The target is a DZANK-type domain-containing protein from a Chloroflexota bacterium, and the sequence shown may be just one domain of it. The site spans a face of strands, neighbouring helices and the loops around them. The binder is a nanobody of 118 residues.

Target sequence: MQTCTICNALSPDTATHCVNCQSDLREYSSTSVALKRFRSNPRVKYVRITVAHNCCPACREREGAYSKDDAPRLPVEGCSSQHGCRCFYQPFLEDLYP

Starting nanobody: EVQLQASGGGLVQPGGSLRLSCAASGITDEIYMESWYRQAPGKQREVVATILSDGITHYQDSVEGRFTISRDMAKNTVYLQMNSLKPEDTAVYFCNALVFDDDLTHYWGQGTQVTVSS

Predicted structure:
């Protein structure tokens, strides 16, 4: 499922526009907004795609660390999860631990 | 001033339960995600559970099915319910919030000790 950051409605993984407010989800989904924020921040070197415990095979193949400019989009294409893709980005900054 | 206040640790027997709390104050920007980390002596700090602002949760494999992260938005508090505790869960637990401010700041709570021992 994709969360719209404009209206908070959920849309299917395959939707290109929010089912409630018609916003472009490639721009305004929570994952798209997060990736843009991470790509634009010079402190971020890498992002990790983190997958759910029971994720589908397509999502499992995408798990890992990527340079911020090479990270694939979410939701994962071909995800067969019953409730849609649940993957998210985690940014890696210069030092995560105090 | 941003503060995360972690509490709820203690000594418990194997198979027991604890609920950790992390109360947040002073955060004025949107939170991207909140997490519980733990650190055992001589080990690296590791993420245990995460909840995103849209409610998606993620768990380390070793705690899946035993631990539950949840949020009470009215209290600005994140919880970690820990059930079926094992000696290997013994660690200092830290809460963390990643905030969408200009610096993508991670705010950390103080650690709370969890000890699982016969």
């Amino acid at each position: 499922m994709q969360t719209c950051t404009i209206c908070n409605a959920l849309s299917p993984d395959t939707a290109t526009h929010c089912v409630n407010c018609q916003s472009d989800l490639r721009e305004y989904s929570s994952t798209s907004v997060a990736l843009k924020r991470f790509r634009s921040n010079p402190r971020v070197k890498y992002v990790r795609i983190t997958v759910a415990h029971n994720c589908c095979p397509a999502c499992r193949e995408r798990e890992g660390a990527y340079s911020k400019d090479d990270a694939p989009r979410l939701p994962v294409e071909g995800c067969s999860s019953q409730h849609g893709c649940r993957c998210f980005y985690q940014p890696f900054l210069e030092d995560l631990y105090p | 001033e941003v503060q995360l206040q972690a509490s709820g640790g203690g000594l418990v027997q194997p198979g027991g339960s604890l609920r950790l709390s992390c109360a947040a104050s002073g955060i004025t920007d949107e939170i991207y995600m909140e997490s519980w980390y733990r650190q055992a002596p001589g080990k690296q700090r590791e993420v245990v559970a995460t909840i995103l602002s849209d409610g998606i949760t993620h768990y380390q494999d070793s705690v899946e099915g035993r631990f539950t992260i949840s949020r009470d938005m009215a209290k600005n508090t994140v919880y970690l319910q820990m059930n079926s505790l094992k000696p290997e869960d013994t660690a200092v637990y830290f809460c963390n919030a990643l905030v969408f401010d200009d610096d993508l700041t991670h705010y950390w709570g103080q650690g709370t000790q969890v000890t699982v021992s016969s």

Residues are numbered sequentially along each chain, not by an antibody scheme. Every structure here, and every gain, loss or lack of change in binding, is a computed estimate rather than a measurement. Each mutant is built from and compared with the baseline, the best design so far.

## Y32L and D103E

The binder's Y32, in CDR1, lies against target A34, F38 and Y89 and hydrogen-bonds to the Y89 backbone. In CDR3, the backbone of D103 bonds to target R43. True or false: Y32L with D103E changes modelled binding very little?

Prediction: False; binding deteriorates sharply. No reliable pose emerges. Leucine lacks tyrosine's ring and hydroxyl, a plausible cause, but the two substitutions cannot be separated.

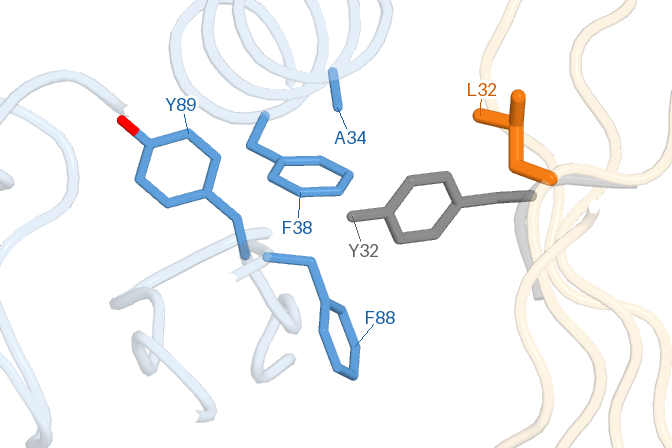
Binder Y32L near target A34, F38, F88 and Y89, with the old side chain gray, the new one orange and target residues blue. Each close-up shows one of several predicted models, with close polar atoms joined by dashes; a bond that most other predictions lack is treated as absent in the text.

## Y32N

Y32N alone puts a small amide in place of the binder ring that touches target A34, F38 and Y89. Is this bad news for predicted binding?

Prediction: Yes, very bad news. The complex cannot be modelled with confidence. This mutant isolates position 32, where asparagine is probably too short and polar to fill the space or reach the target's Y89 backbone.

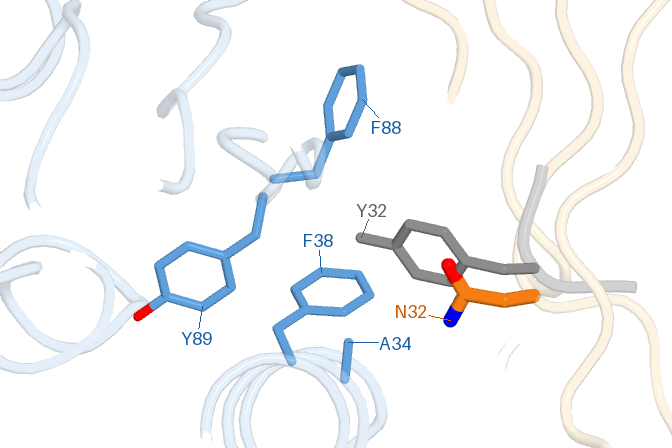
Binder Y32N beside target A34, F38, F88 and Y89.

## Y32V and F100E

The binder's F100, in CDR3, shares target A34 and F38 with Y32. It also rests against target R37 and bonds to it through its own backbone. What is Y32V with F100E likely to do to binding?

Prediction: Likely diminish it greatly. The binder's position becomes uncertain. Glutamate could in principle pair with R37, but removing both rings probably leaves the helix's nonpolar surface poorly covered.

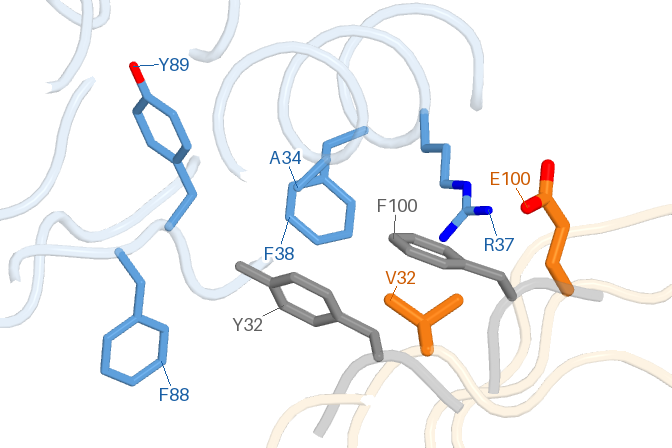
Binder Y32V and F100E with target A34, R37, F38, F88 and Y89.

## I56V, F100L, D101R and D102Y

The binder's I56, in CDR2, grazes target R86. In CDR3, F100 covers the target helix, D101 brushes target R37, and the D102 backbone bonds to target N41. Do I56V, F100L, D101R and D102Y confer improved recognition in the model?

Prediction: No, recognition worsens greatly, and no convincing pose remains. Losing the ring or placing arginine near R37 could each be responsible.

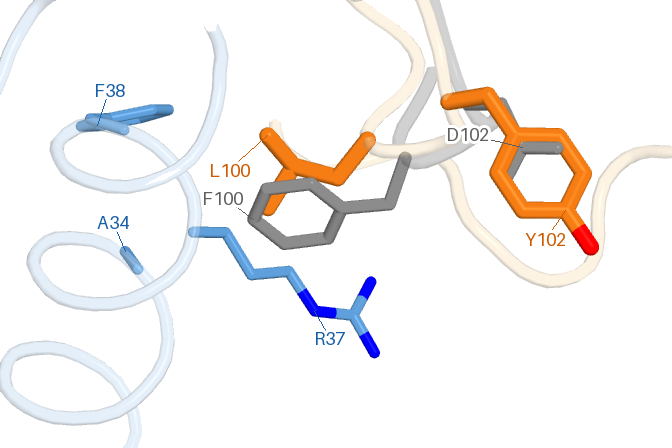
Binder F100L and D102Y near target A34, R37 and F38.

## Y32L and L98I

The binder's L98, in CDR3, sits against target P91, while Y32 contacts target A34, F38 and Y89. How would you rate Y32L with L98I: helps, hurts or neutral?

Prediction: Hurts, badly. The model finds no dependable arrangement. Y32L has now fared poorly with two different partners, which casts suspicion on it and says little about L98I.

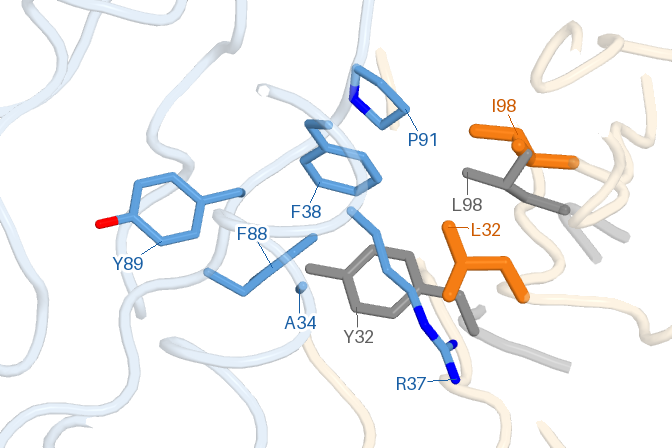
Binder Y32L and L98I among target A34, R37, F38, F88, Y89 and P91.

## M33S, L52V, H58I and F100A

The binder's M33, in CDR1, touches target Q90. In CDR2, L52 and H58 meet target F88, and H58 also touches target T50 and bonds to the V51 backbone. F100 covers the target helix. Should you prioritize a mutant with M33S, L52V, H58I and F100A?

Prediction: No, deprioritize it; computed binding falls steeply. There is no trustworthy pose. Packing is trimmed in all three CDRs and isoleucine cannot make histidine's hydrogen bond, so no single cause can be assigned.

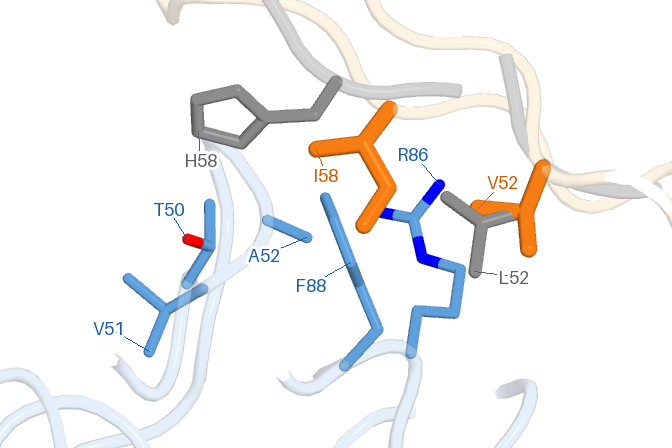
Binder H58I and L52V near target T50, V51, A52, R86 and F88.

## L52I, L98F, F100K and D103V

The binder's L52 contacts target F88, L98 contacts P91, F100 lies on A34, R37 and F38, and the D103 backbone bonds to R43. True or false: L52I, L98F, F100K and D103V together barely alter modelled binding?

Prediction: False; binding deteriorates greatly, with no credible docking. Adding a positive charge and removing a negative one near target R37 and R43 may contribute, as may the lost ring at 100.

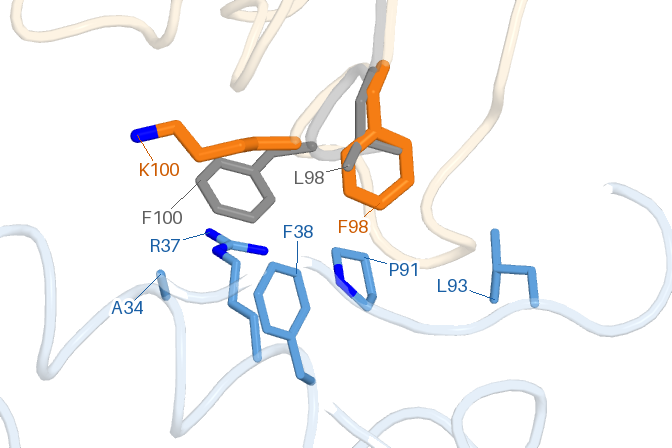
Binder F100K and L98F with target A34, R37, F38, P91 and L93.

## Y32L, T50A, F100Y and L104Y

The binder's T50, in CDR2, touches target F88, and its L104, in CDR3, touches target F38 and N41. Y32 and F100 also meet that F38. Are Y32L, T50A, F100Y and L104Y bad news for predicted binding?

Prediction: Yes, very bad news. The pose is again unresolved. Tyrosine keeps a ring at 100, but with the already suspect Y32L present, its own effect cannot be judged.

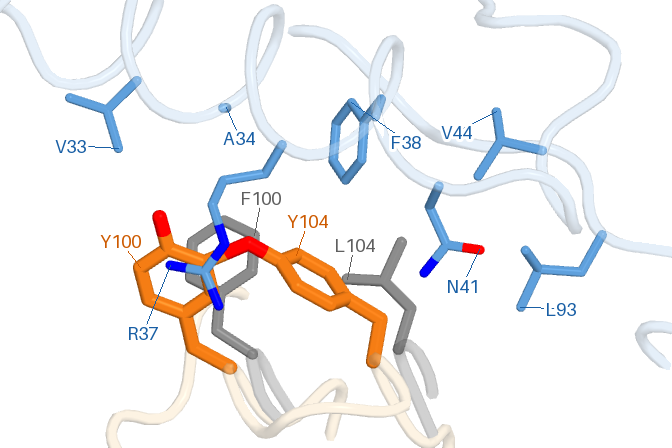
Binder L104Y and F100Y laid onto the baseline's pose, with target V33, A34, R37, F38, N41, V44 and L93.

## F100R

F100R alone replaces the binder ring lying on target A34, R37 and F38 with a long, charged side chain. What is it likely to do to binding?

Prediction: Likely diminish it severely. The model cannot place the binder with confidence. Position 100 therefore matters by itself: arginine probably loses the ring's close packing and may also repel R37.

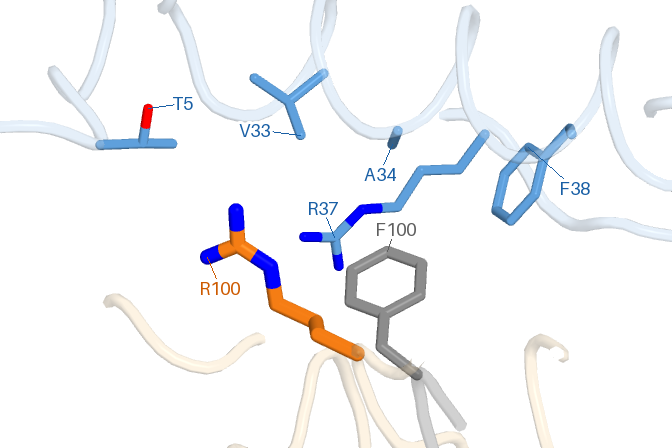
Binder F100R near target T5, V33, A34, R37 and F38.

## Y32H, I56L, H58F and F100Q

The binder's Y32 and F100 contact the target helix, I56 skims target R86, and H58 meets target T50, F88 and the V51 backbone. Do Y32H, I56L, H58F and F100Q improve computed recognition?

Prediction: No, recognition is far worse, and no firm pose appears. Both sensitive rings are replaced, which may be explanation enough and obscures the CDR2 substitutions.

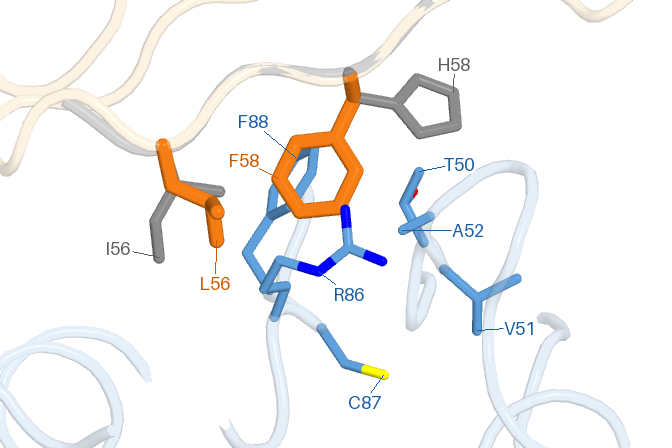
Binder H58F and I56L laid onto the baseline's pose, with target T50, V51, A52, R86, C87 and F88.

## T50M and L52V

The binder's T50 and L52 both lean on target F88. T50M lengthens one side chain and L52V shortens the other. How would you rate the pair: helps, hurts or neutral?

Prediction: Helps, greatly, and this mutant becomes the baseline. Binder M50 touches target F88 and Q90, while V52 keeps its F88 contact. Elsewhere, binder D54 packs against target S30 and D103 gains a salt bridge to target R43. CDR2 may seat better around F88, though neither substitution can claim the credit alone.

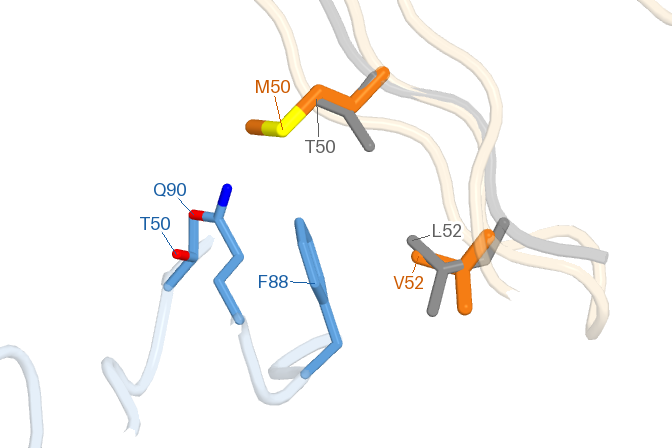
Binder T50M and L52V with target T50, F88 and Q90.

## Y32T and H58M

In the new baseline, binder Y32 still hydrogen-bonds to the target's Y89 backbone and H58 to its V51 backbone, and both pack against nearby side chains. Should you prioritize Y32T with H58M?

Prediction: No, deprioritize it; computed binding drops sharply. No reliable complex forms in the model. Threonine is probably too short to reach Y89, and methionine has no side-chain donor for V51.

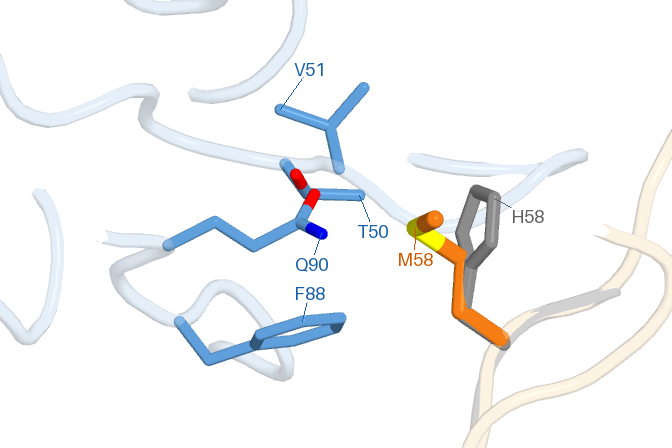
Binder H58M laid onto the baseline's pose, with target T50, V51, F88 and Q90.

## Y32F, I56V, D103T and L104N

Binder Y32 bonds to the target's Y89 backbone, and I56 now lies against target R86 and F88. D103 pairs with target R43, and L104 touches F38, P91 and L93. True or false: Y32F, I56V, D103T and L104N leave modelled binding much the same?

Prediction: False; binding deteriorates greatly, leaving the pose in doubt. Phenylalanine lacks the hydroxyl, threonine cannot form the salt bridge, and asparagine suits a nonpolar patch poorly. Any of these could contribute.

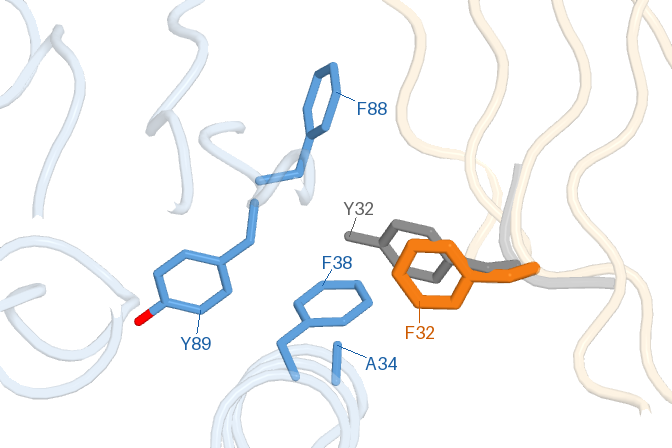
Binder Y32F laid onto the baseline's pose, with target A34, F38, F88 and Y89.

## S53D, I56N, H58R and H106A

The binder's S53, in CDR2, and H106, in CDR3, have no steady target contact in this baseline. I56 touches target R86 and F88, and H58 meets target T50, F88 and the V51 backbone. Are S53D, I56N, H58R and H106A bad news for predicted binding?

Prediction: No, they are good news, and all are carried forward. Binder R58 keeps histidine's contacts and adds target H53, though it nears the like-charged target R60. D53 grazes target S30, N56 touches R86, and A106 meets L96.

Binder E30 and D103 lose their salt bridges to target R37 and R43, and D54 loses its hydrogen bond to S30. Arginine's reach and hydrogen bonding may help offset this, but the gain belongs to the set.

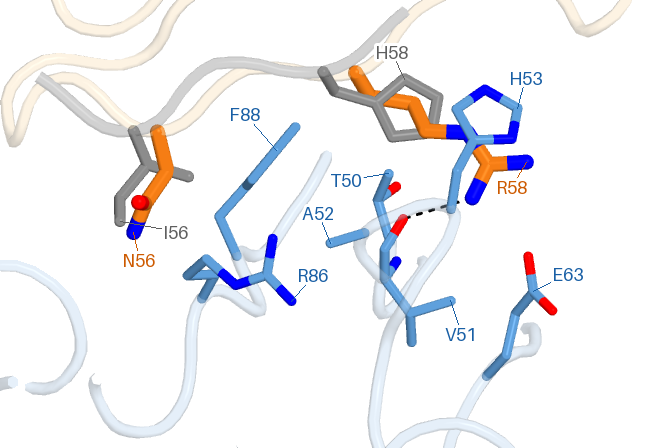
Binder H58R and I56N with target T50, V51, A52, H53, E63, R86 and F88.

## Y32F, N56D, N96R and L104M

Binder Y32 touches target A34 and F38 and bonds to the Y89 backbone, while N56 touches R86. In CDR3, N96 brushes target L96, and L104 meets F38 and N41. What are Y32F, N56D, N96R and L104M likely to do to binding?

Prediction: Likely diminish it greatly. No convincing pose is found. Both mutants carrying Y32F fare poorly, suggesting that the hydroxyl matters, although neither tests it alone.

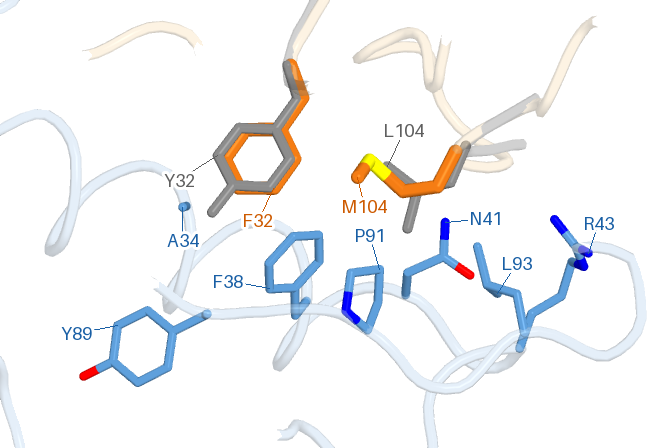
Binder Y32F and L104M laid onto the baseline's pose, with target A34, F38, N41, R43, Y89, P91 and L93.

## M50T

The binder's M50 lies against target F88 and Q90, and M50T restores the starting residue. Does it confer improved recognition in the model?

Prediction: Yes, recognition improves, and the substitution is kept. Binder T50 touches F88 but not Q90. Binder N56 gains contact with F88, while A106 leaves target L96.

The contacts do not clearly explain the gain, though a compact side chain may let CDR2 settle around F88. The result hints that L52V drove the earlier paired improvement, but the surrounding residues have changed since then.

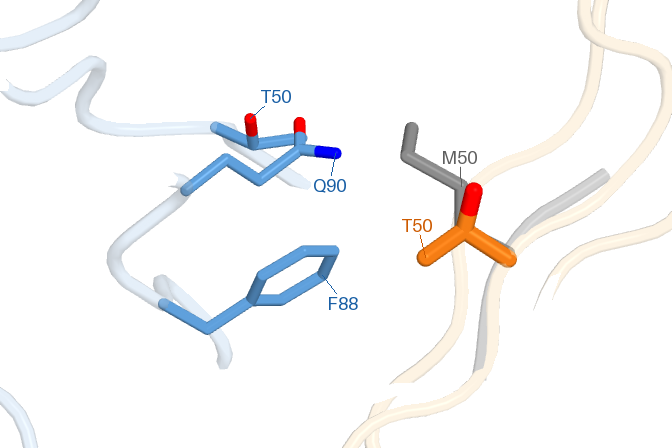
Binder M50T near target T50, F88 and Q90.

## What the target wants

This last mutant is the best design overall. It carries L52V, S53D, I56N, H58R and H106A, has a confidently modelled interface, and is predicted to bind far better than the start.

Final nanobody: EVQLQASGGGLVQPGGSLRLSCAASGITDEIYMESWYRQAPGKQREVVATIVDDGNTRYQDSVEGRFTISRDMAKNTVYLQMNSLKPEDTAVYFCNALVFDDDLTAYWGQGTQVTVSS

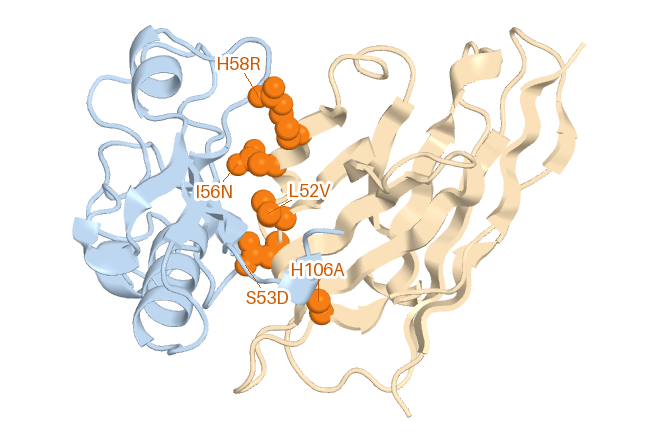
The whole final complex, with the target pale blue, the binder pale orange and side chains that differ from the start as orange spheres.

The predictions favor keeping binder Y32 and F100 against target A34 and F38. Position 32 appears to need both a ring and a hydroxyl that reaches the target's Y89 backbone, and position 100 a nonpolar ring beside target R37. Every mutant altering either fared far worse, although only Y32N and F100R were tested alone.

Around target F88, they favor compact binder residues: T50, V52 and N56. Position 58 appears to suit a hydrogen-bond donor for the target's V51 backbone, and in the final model R58 also forms a salt bridge with target E63. The best design retains binder M33 against target Q90, L98 against P91 and L104 against F38, along with CDR3 backbone bonds to target R37, N41 and R43.

The predictions argue against small or polar replacements for Y32, positive charge at 100, and methionine at 50 in the final setting. They also caution against chasing extra contacts, since designs can give some up and still improve in predicted binding.